# Editing a minibinder against a DUF7079 protein

The starting design is a 72-residue minibinder that rests two helices against a DUF7079 domain-containing protein from Gammaproteobacteria.

Target sequence: MPPVDEWRVALWRALSELFLDTEPDTLTFDYVARVVLESGYRPEQVRQVLWAELYPVLAANLASVAGEWAGWSDAWLLEHIRPASEPARQGGHGSTAREIRRCWAEIAARLPTGFS

Starting binder: SRKEELEKAYKILEEAEEIIFEKLKEYKALAEELAKKGKKMSERDSKEFKELKKLFRSVRGLKRLISEKLKQ

Predicted complex (target, then binder):
Amino acid sequence: MPPVDEWRVALWRALSELFLDTEPDTLTFDYVARVVLESGYRPEQVRQVLWAELYPVLAANLASVAGEWAGWSDAWLLEHIRPASEPARQGGHGSTAREIRRCWAEIAARLPTGFS
Amino acid sequence: SRKEELEKAYKILEEAEEIIFEKLKEYKALAEELAKKGKKMSERDSKEFKELKKLFRSVRGLKRLISEKLKQ
């Protein structure tokens, strides 16, 4: 049967949109914010998913010459993404991390106080 | 009916998505072939590739919105 973390997979699917080889748009930010809210995850848990789980695996796609633009399947995510056992650290350095922080700010603006 | 209208809109977006996706595969193949030769895409092709990827994301986002409405 699928994993006990169905909302974690939903968060992986939604947040992975930030790592596609395209510029995210308003529809992307609206979608991600909706999934975050529906998940019931606390702000620190969502930051952990973004920065501790997805970023280490997917950040390289943003540096790729012709990276993935169509997305990753749930099966792929389950195979390659690992739930973090430690609190999220601040993400990496440089332009990739700055872009992810910019995108996160857009999403957080659509969410209750505390998600920034 | 509203359901029929939404399903029709979704199908139209699927067709558009397929057309854009096929063109993106051509640009991806071009980028990869040029990279093997140590070359870059022209500025024109690079800009078109970027714009088509943006259009693809938008179409997919609209499909997602329609799909969500069909579940309501």

Binder Phe21, Leu24 and Lys28 on the first helix, with Lys53 and Phe56 on the second, surround Trp69 in a target loop. Binder Arg57, Arg60 and Arg64 form salt bridges with target Glu17.

All structures and binding effects here are predictions from computer-built interfaces, not measurements. Each mutant edits the incumbent, the best binder so far, and is compared with it.

1. What happens with lysine in place of Phe56? Result: The mutant is predicted to bind more weakly and is not kept. On the second helix, phenylalanine lies against target Trp69 and Ala70, whereas the lysine mutant cannot be placed reliably. A flexible, charged chain probably suits this nonpolar patch less than a ring does.

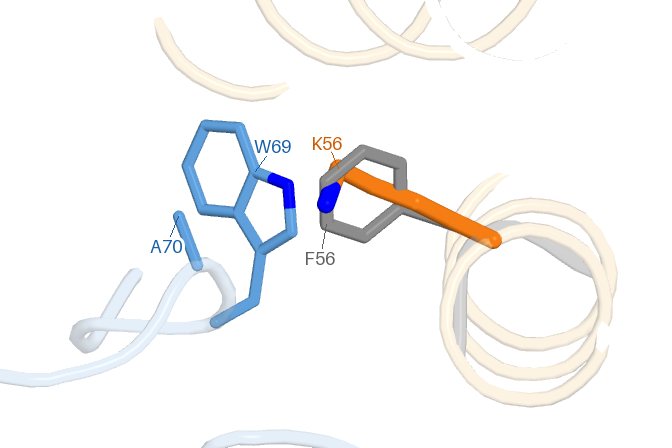
Lysine (orange) in place of Phe56 (gray), with target Trp69 and Ala70 (blue). Here and below, any dashes link polar atoms that lie close in one sampled model; some don't hold up in repeat predictions, and the text doesn't count them.

2. How does tyrosine in place of Arg57 fare? Result: Predicted binding is greatly reduced, so arginine stays. Besides pairing with target Glu17, arginine hydrogen-bonds to Thr22, Thr28 and the backbone of Glu17 and Glu23. The mutant's position is uncertain; a rigid, bulky ring may fit this polar site badly.

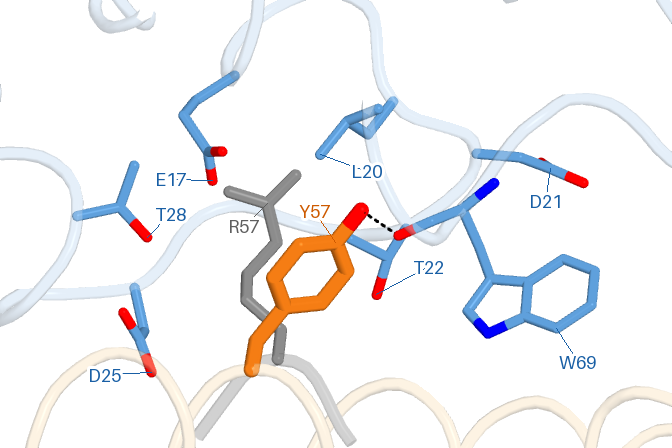
Tyrosine in place of Arg57, near target Glu17, Thr22 and Thr28.

3. What about leucine in place of Arg57? Result: Predicted binding is about unchanged, and the incumbent stands. Leucine gives up the salt bridge and hydrogen bonds but still touches target Pro24 and Asp25, while binder Phe21 gains contact with target Ala70. The contacts do not explain why the loss costs so little.

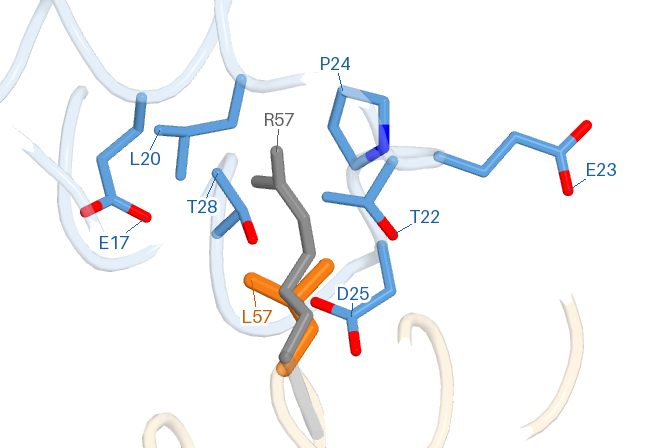
Leucine in place of Arg57, near target Glu17, Pro24 and Asp25.

4. What follows from glutamate in place of Ala31 and tryptophan in place of Arg64? Result: The pair is expected to enhance affinity and is carried forward. Binder position 31 only grazes target Ala66, before and after. Position 64 trades its bridge to target Glu17 for packing across the target's Asp30, Tyr31 and Arg34. The broad ring plausibly covers this helical surface well, but neither edit is tested alone.

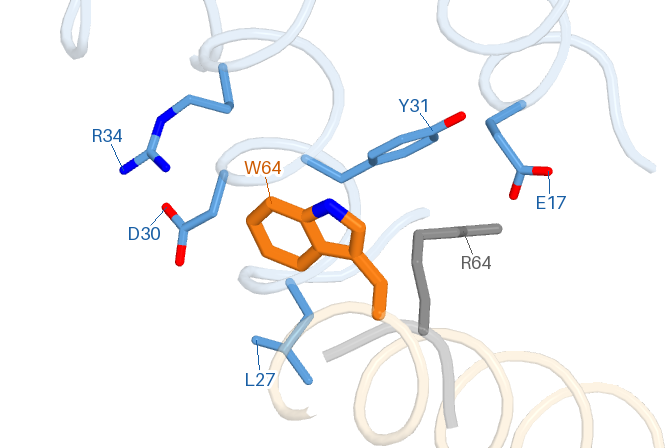
Tryptophan in place of Arg64, near target Glu17, Asp30, Tyr31 and Arg34.

5. How does leucine in place of Arg57 do in this incumbent? Result: It is predicted to bind far worse and is dropped. Arginine bonds to target Glu17, Thr22 and Thr28, while the mutant has no dependable placement. With binder Arg64 no longer pairing with Glu17, Arg57 may have become harder to spare.

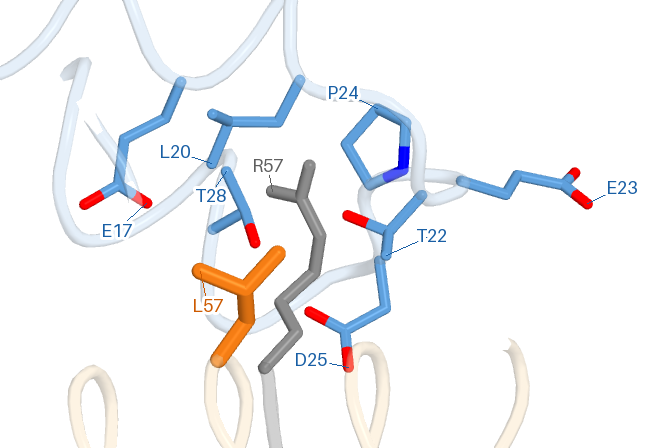
Leucine in place of Arg57, near target Glu17, Thr22 and Thr28.

6. What does tyrosine in place of Phe56 do? Result: The mutant is predicted to bind about equally well, and phenylalanine stays. Both rings sit against target Trp69 and Ala70, so the added hydroxyl seems to contribute little.

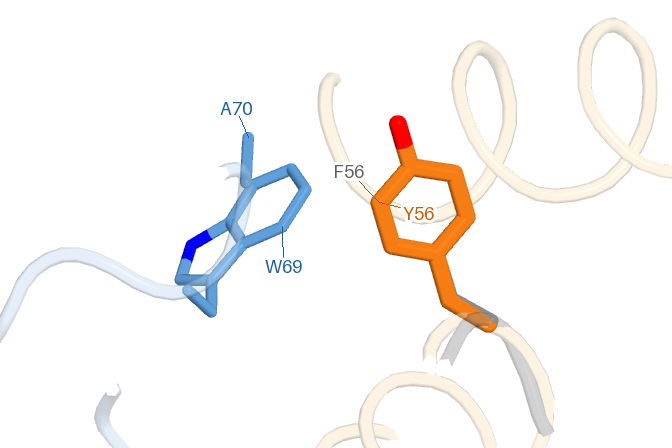
Tyrosine in place of Phe56, beside target Trp69 and Ala70.

7. What is the effect of valine in place of Arg60? Result: The edit is predicted to destabilize the complex greatly and is discarded. Arginine reaches from the second helix to target Glu17; with valine, no trustworthy arrangement emerges. Valine cannot form that salt bridge and also favors helices less, and either could matter.

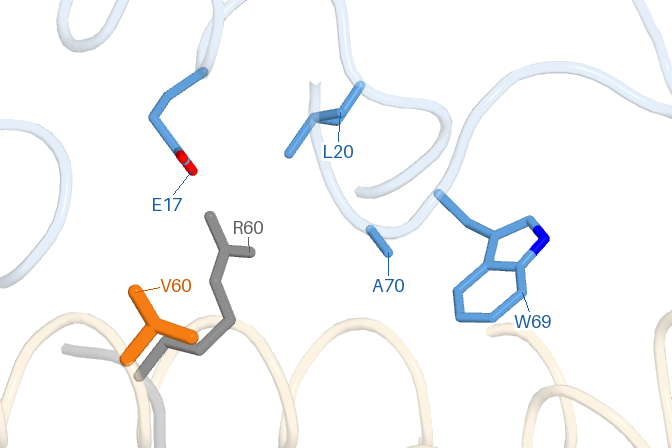
Valine in place of Arg60, near target Glu17 and Ala70.

8. What happens with glycine in place of Leu24? Result: This mutant is predicted to bind much more tightly and becomes the incumbent. Leucine presses against target Trp69, which glycine hardly reaches. Binder Lys28 now lies against that ring and hydrogen-bonds to the backbone of target Gly67, and binder Phe21 meets target Ala70. Removing the side chain may let the loop settle closer to the first helix.

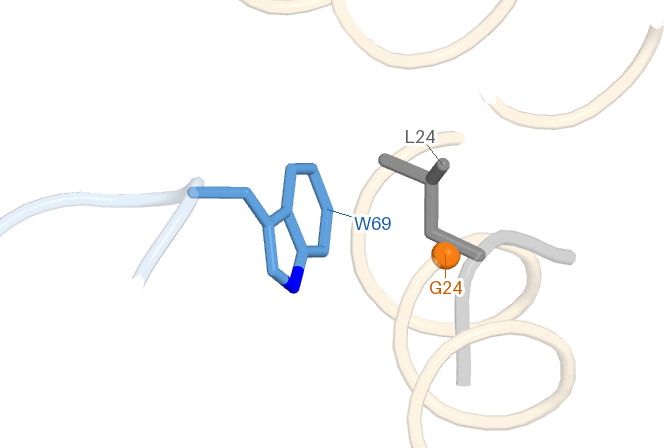
Glycine in place of Leu24, beside target Trp69.

9. How does glutamate in place of Arg57 fare? Result: It is expected to reduce affinity sharply, so arginine remains. The mutant has no reliable placement. Where arginine pairs with target Glu17 and touches Glu23 and Asp25, a negative charge would probably be repelled.

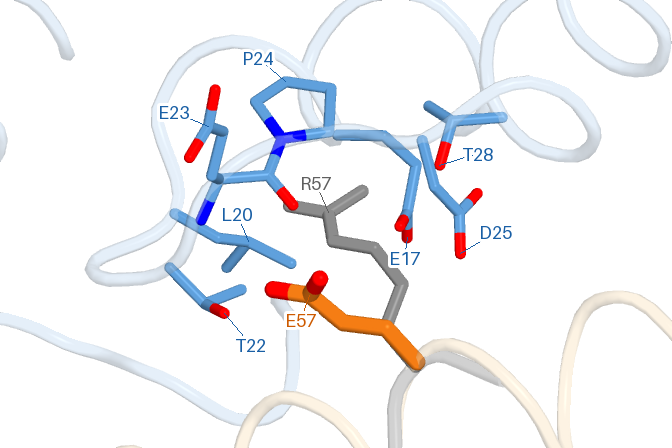
Glutamate in place of Arg57, laid onto the incumbent's pose near target Glu17, Glu23 and Asp25.

10. What about tyrosine in place of Trp64 and phenylalanine in place of Glu68? Result: Predicted binding is reduced, and neither edit is kept. Tyrosine holds target Tyr31 but loses Asp30 and Arg34. Phenylalanine spreads over the target's Tyr31, Arg34, Val35 and Glu38, removing a like-charge pairing with Glu38 but also the salt bridge to Arg34. The smaller ring at binder position 64, the lost bridge, or both could be responsible.

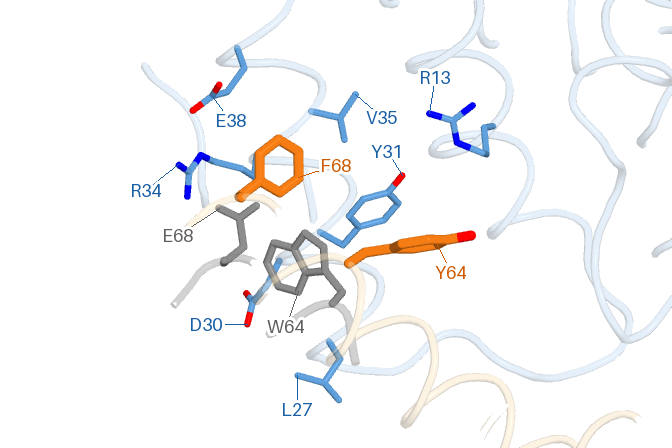
Tyrosine in place of Trp64 and phenylalanine in place of Glu68, near target Tyr31, Arg34 and Glu38.

11. What does proline in place of Glu31 do? Result: Predicted binding hardly changes, and glutamate stays. On the first helix, glutamate touches target Ala66 but sits near the similarly charged Asp21. Proline makes no lasting contact, and binder Lys28 loses its hydrogen bonds to the target loop. Relief of repulsion may offset those losses.

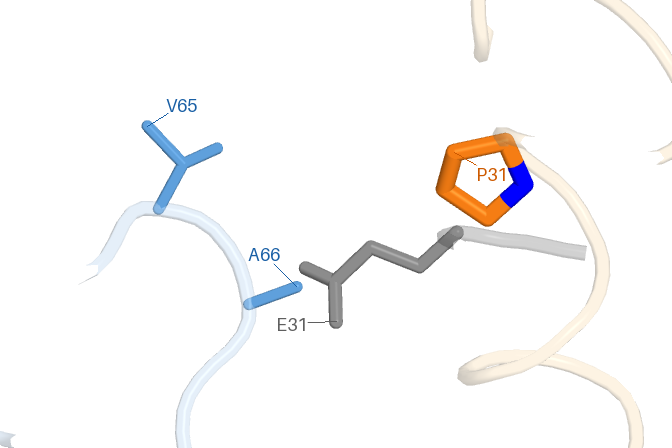
Proline in place of Glu31, near target Val65 and Ala66.

12. What follows from arginine in place of Gly24? Result: The mutant is predicted to bind far more weakly, so glycine is retained. Glycine only brushes target Trp69, and the arginine mutant cannot be positioned with confidence. A long, charged chain probably crowds the space that ring occupies.

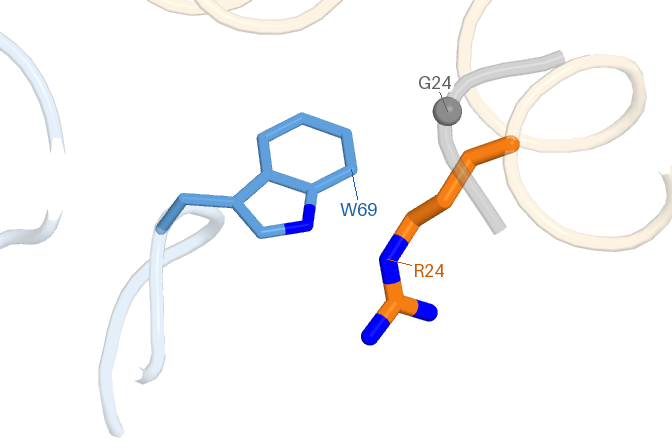
Arginine in place of Gly24, beside target Trp69.

13. How does histidine in place of Lys28 fare? Result: It is predicted to stabilize the complex and joins the incumbent. Histidine keeps lysine's hydrogen bonds to the backbone of target Ala66 and Gly67 and its contact with Trp69. It also packs against Ala66, as binder Glu32 now does. A compact polar ring may fit this loop more snugly.

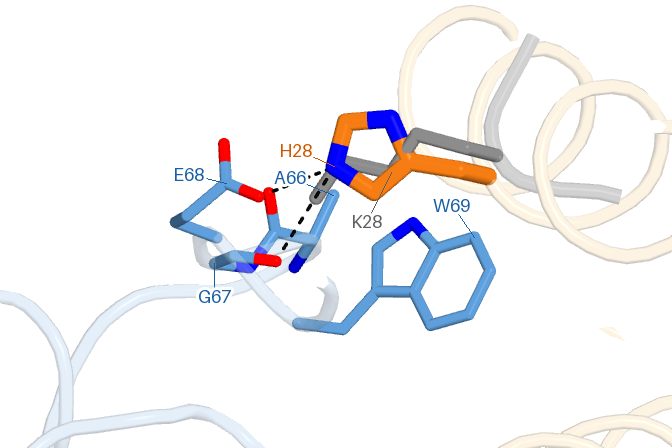
Histidine in place of Lys28, beside target Ala66, Gly67 and Trp69.

14. What happens with alanine in place of Gly24 and serine in place of His28? Result: The mutant is predicted to bind worse and is set aside. Both new residues touch target Trp69, and serine hydrogen-bonds to it, but histidine's bonds to target Ala66 and Gly67 disappear. Serine may be too short, or alanine may crowd the ring; their effects cannot be separated.

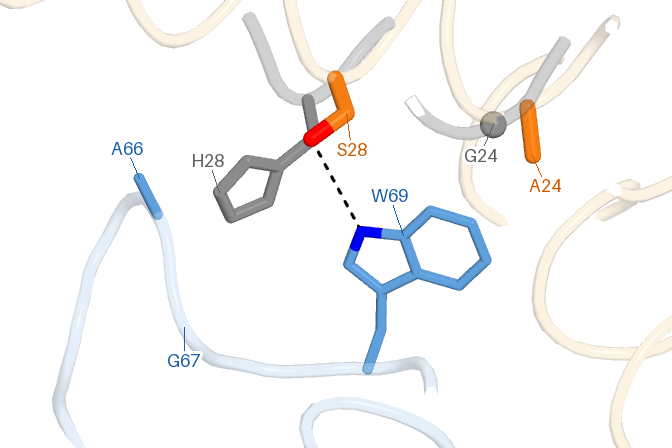
Alanine in place of Gly24 and serine in place of His28, near target Ala66, Gly67 and Trp69.

15. What about glutamine in place of Lys25 and histidine in place of Phe56? Result: Predicted binding is much the same, and the incumbent is kept. Lysine scarcely meets target Trp69, whereas glutamine packs against it and adds a hydrogen bond. Histidine preserves phenylalanine's contacts with target Trp69 and Ala70. Both edits may be neutral, or they may cancel.

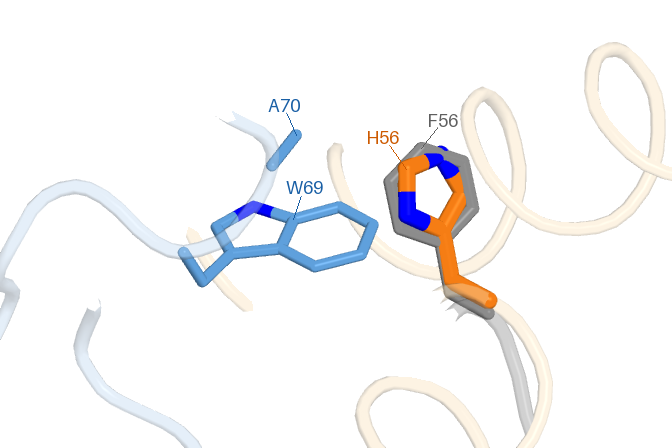
Histidine in place of Phe56, beside target Trp69 and Ala70.

16. How does glutamate in place of Arg57 do in the present incumbent? Result: Predicted binding is again greatly reduced, and the edit is rejected. Arginine still bonds to target Glu17, Thr22, Glu23 and Thr28, while the mutant's placement is unresolved. Charge repulsion remains the likely reason.

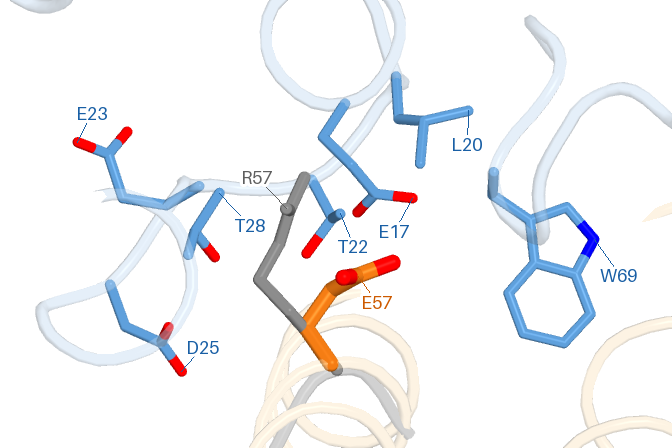
Glutamate in place of Arg57, laid onto the incumbent's pose near target Glu17, Glu23 and Asp25.

The best design is mutant 13, which carries Gly24, His28, Glu31 and Trp64. It is predicted to bind much more tightly than the starting design, with a confidently modelled interface.

Final binder: SRKEELEKAYKILEEAEEIIFEKGKEYHALEEELAKKGKKMSERDSKEFKELKKLFRSVRGLKWLISEKLKQ

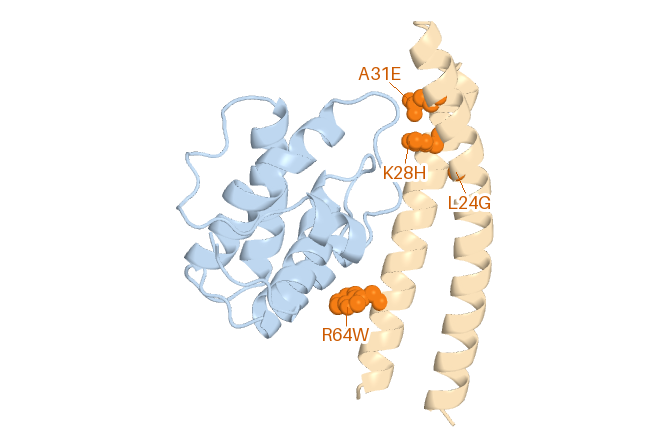
The final complex, with the target pale blue, the binder pale orange and side chains that differ from the start as orange spheres.

Around target Trp69, the predictions favor room at binder position 24, where glycine does best, and histidine at 28 to bond with the loop backbone. Position 56 appears to want a ring: phenylalanine, tyrosine or possibly histidine. Binder Phe21 and Lys53 also line this site but are untested.

At target Glu17, the predictions favor arginine at binder positions 57 and 60; leucine at 57 is tolerated only in the starting design. Along the target helix bearing Tyr31 and Arg34, they favor tryptophan at binder position 64 with glutamate at 68, though this evidence comes from paired edits.

The binder edits they argue against are long side chains at 24, lysine at 56, glutamate or tyrosine at 57, and valine at 60.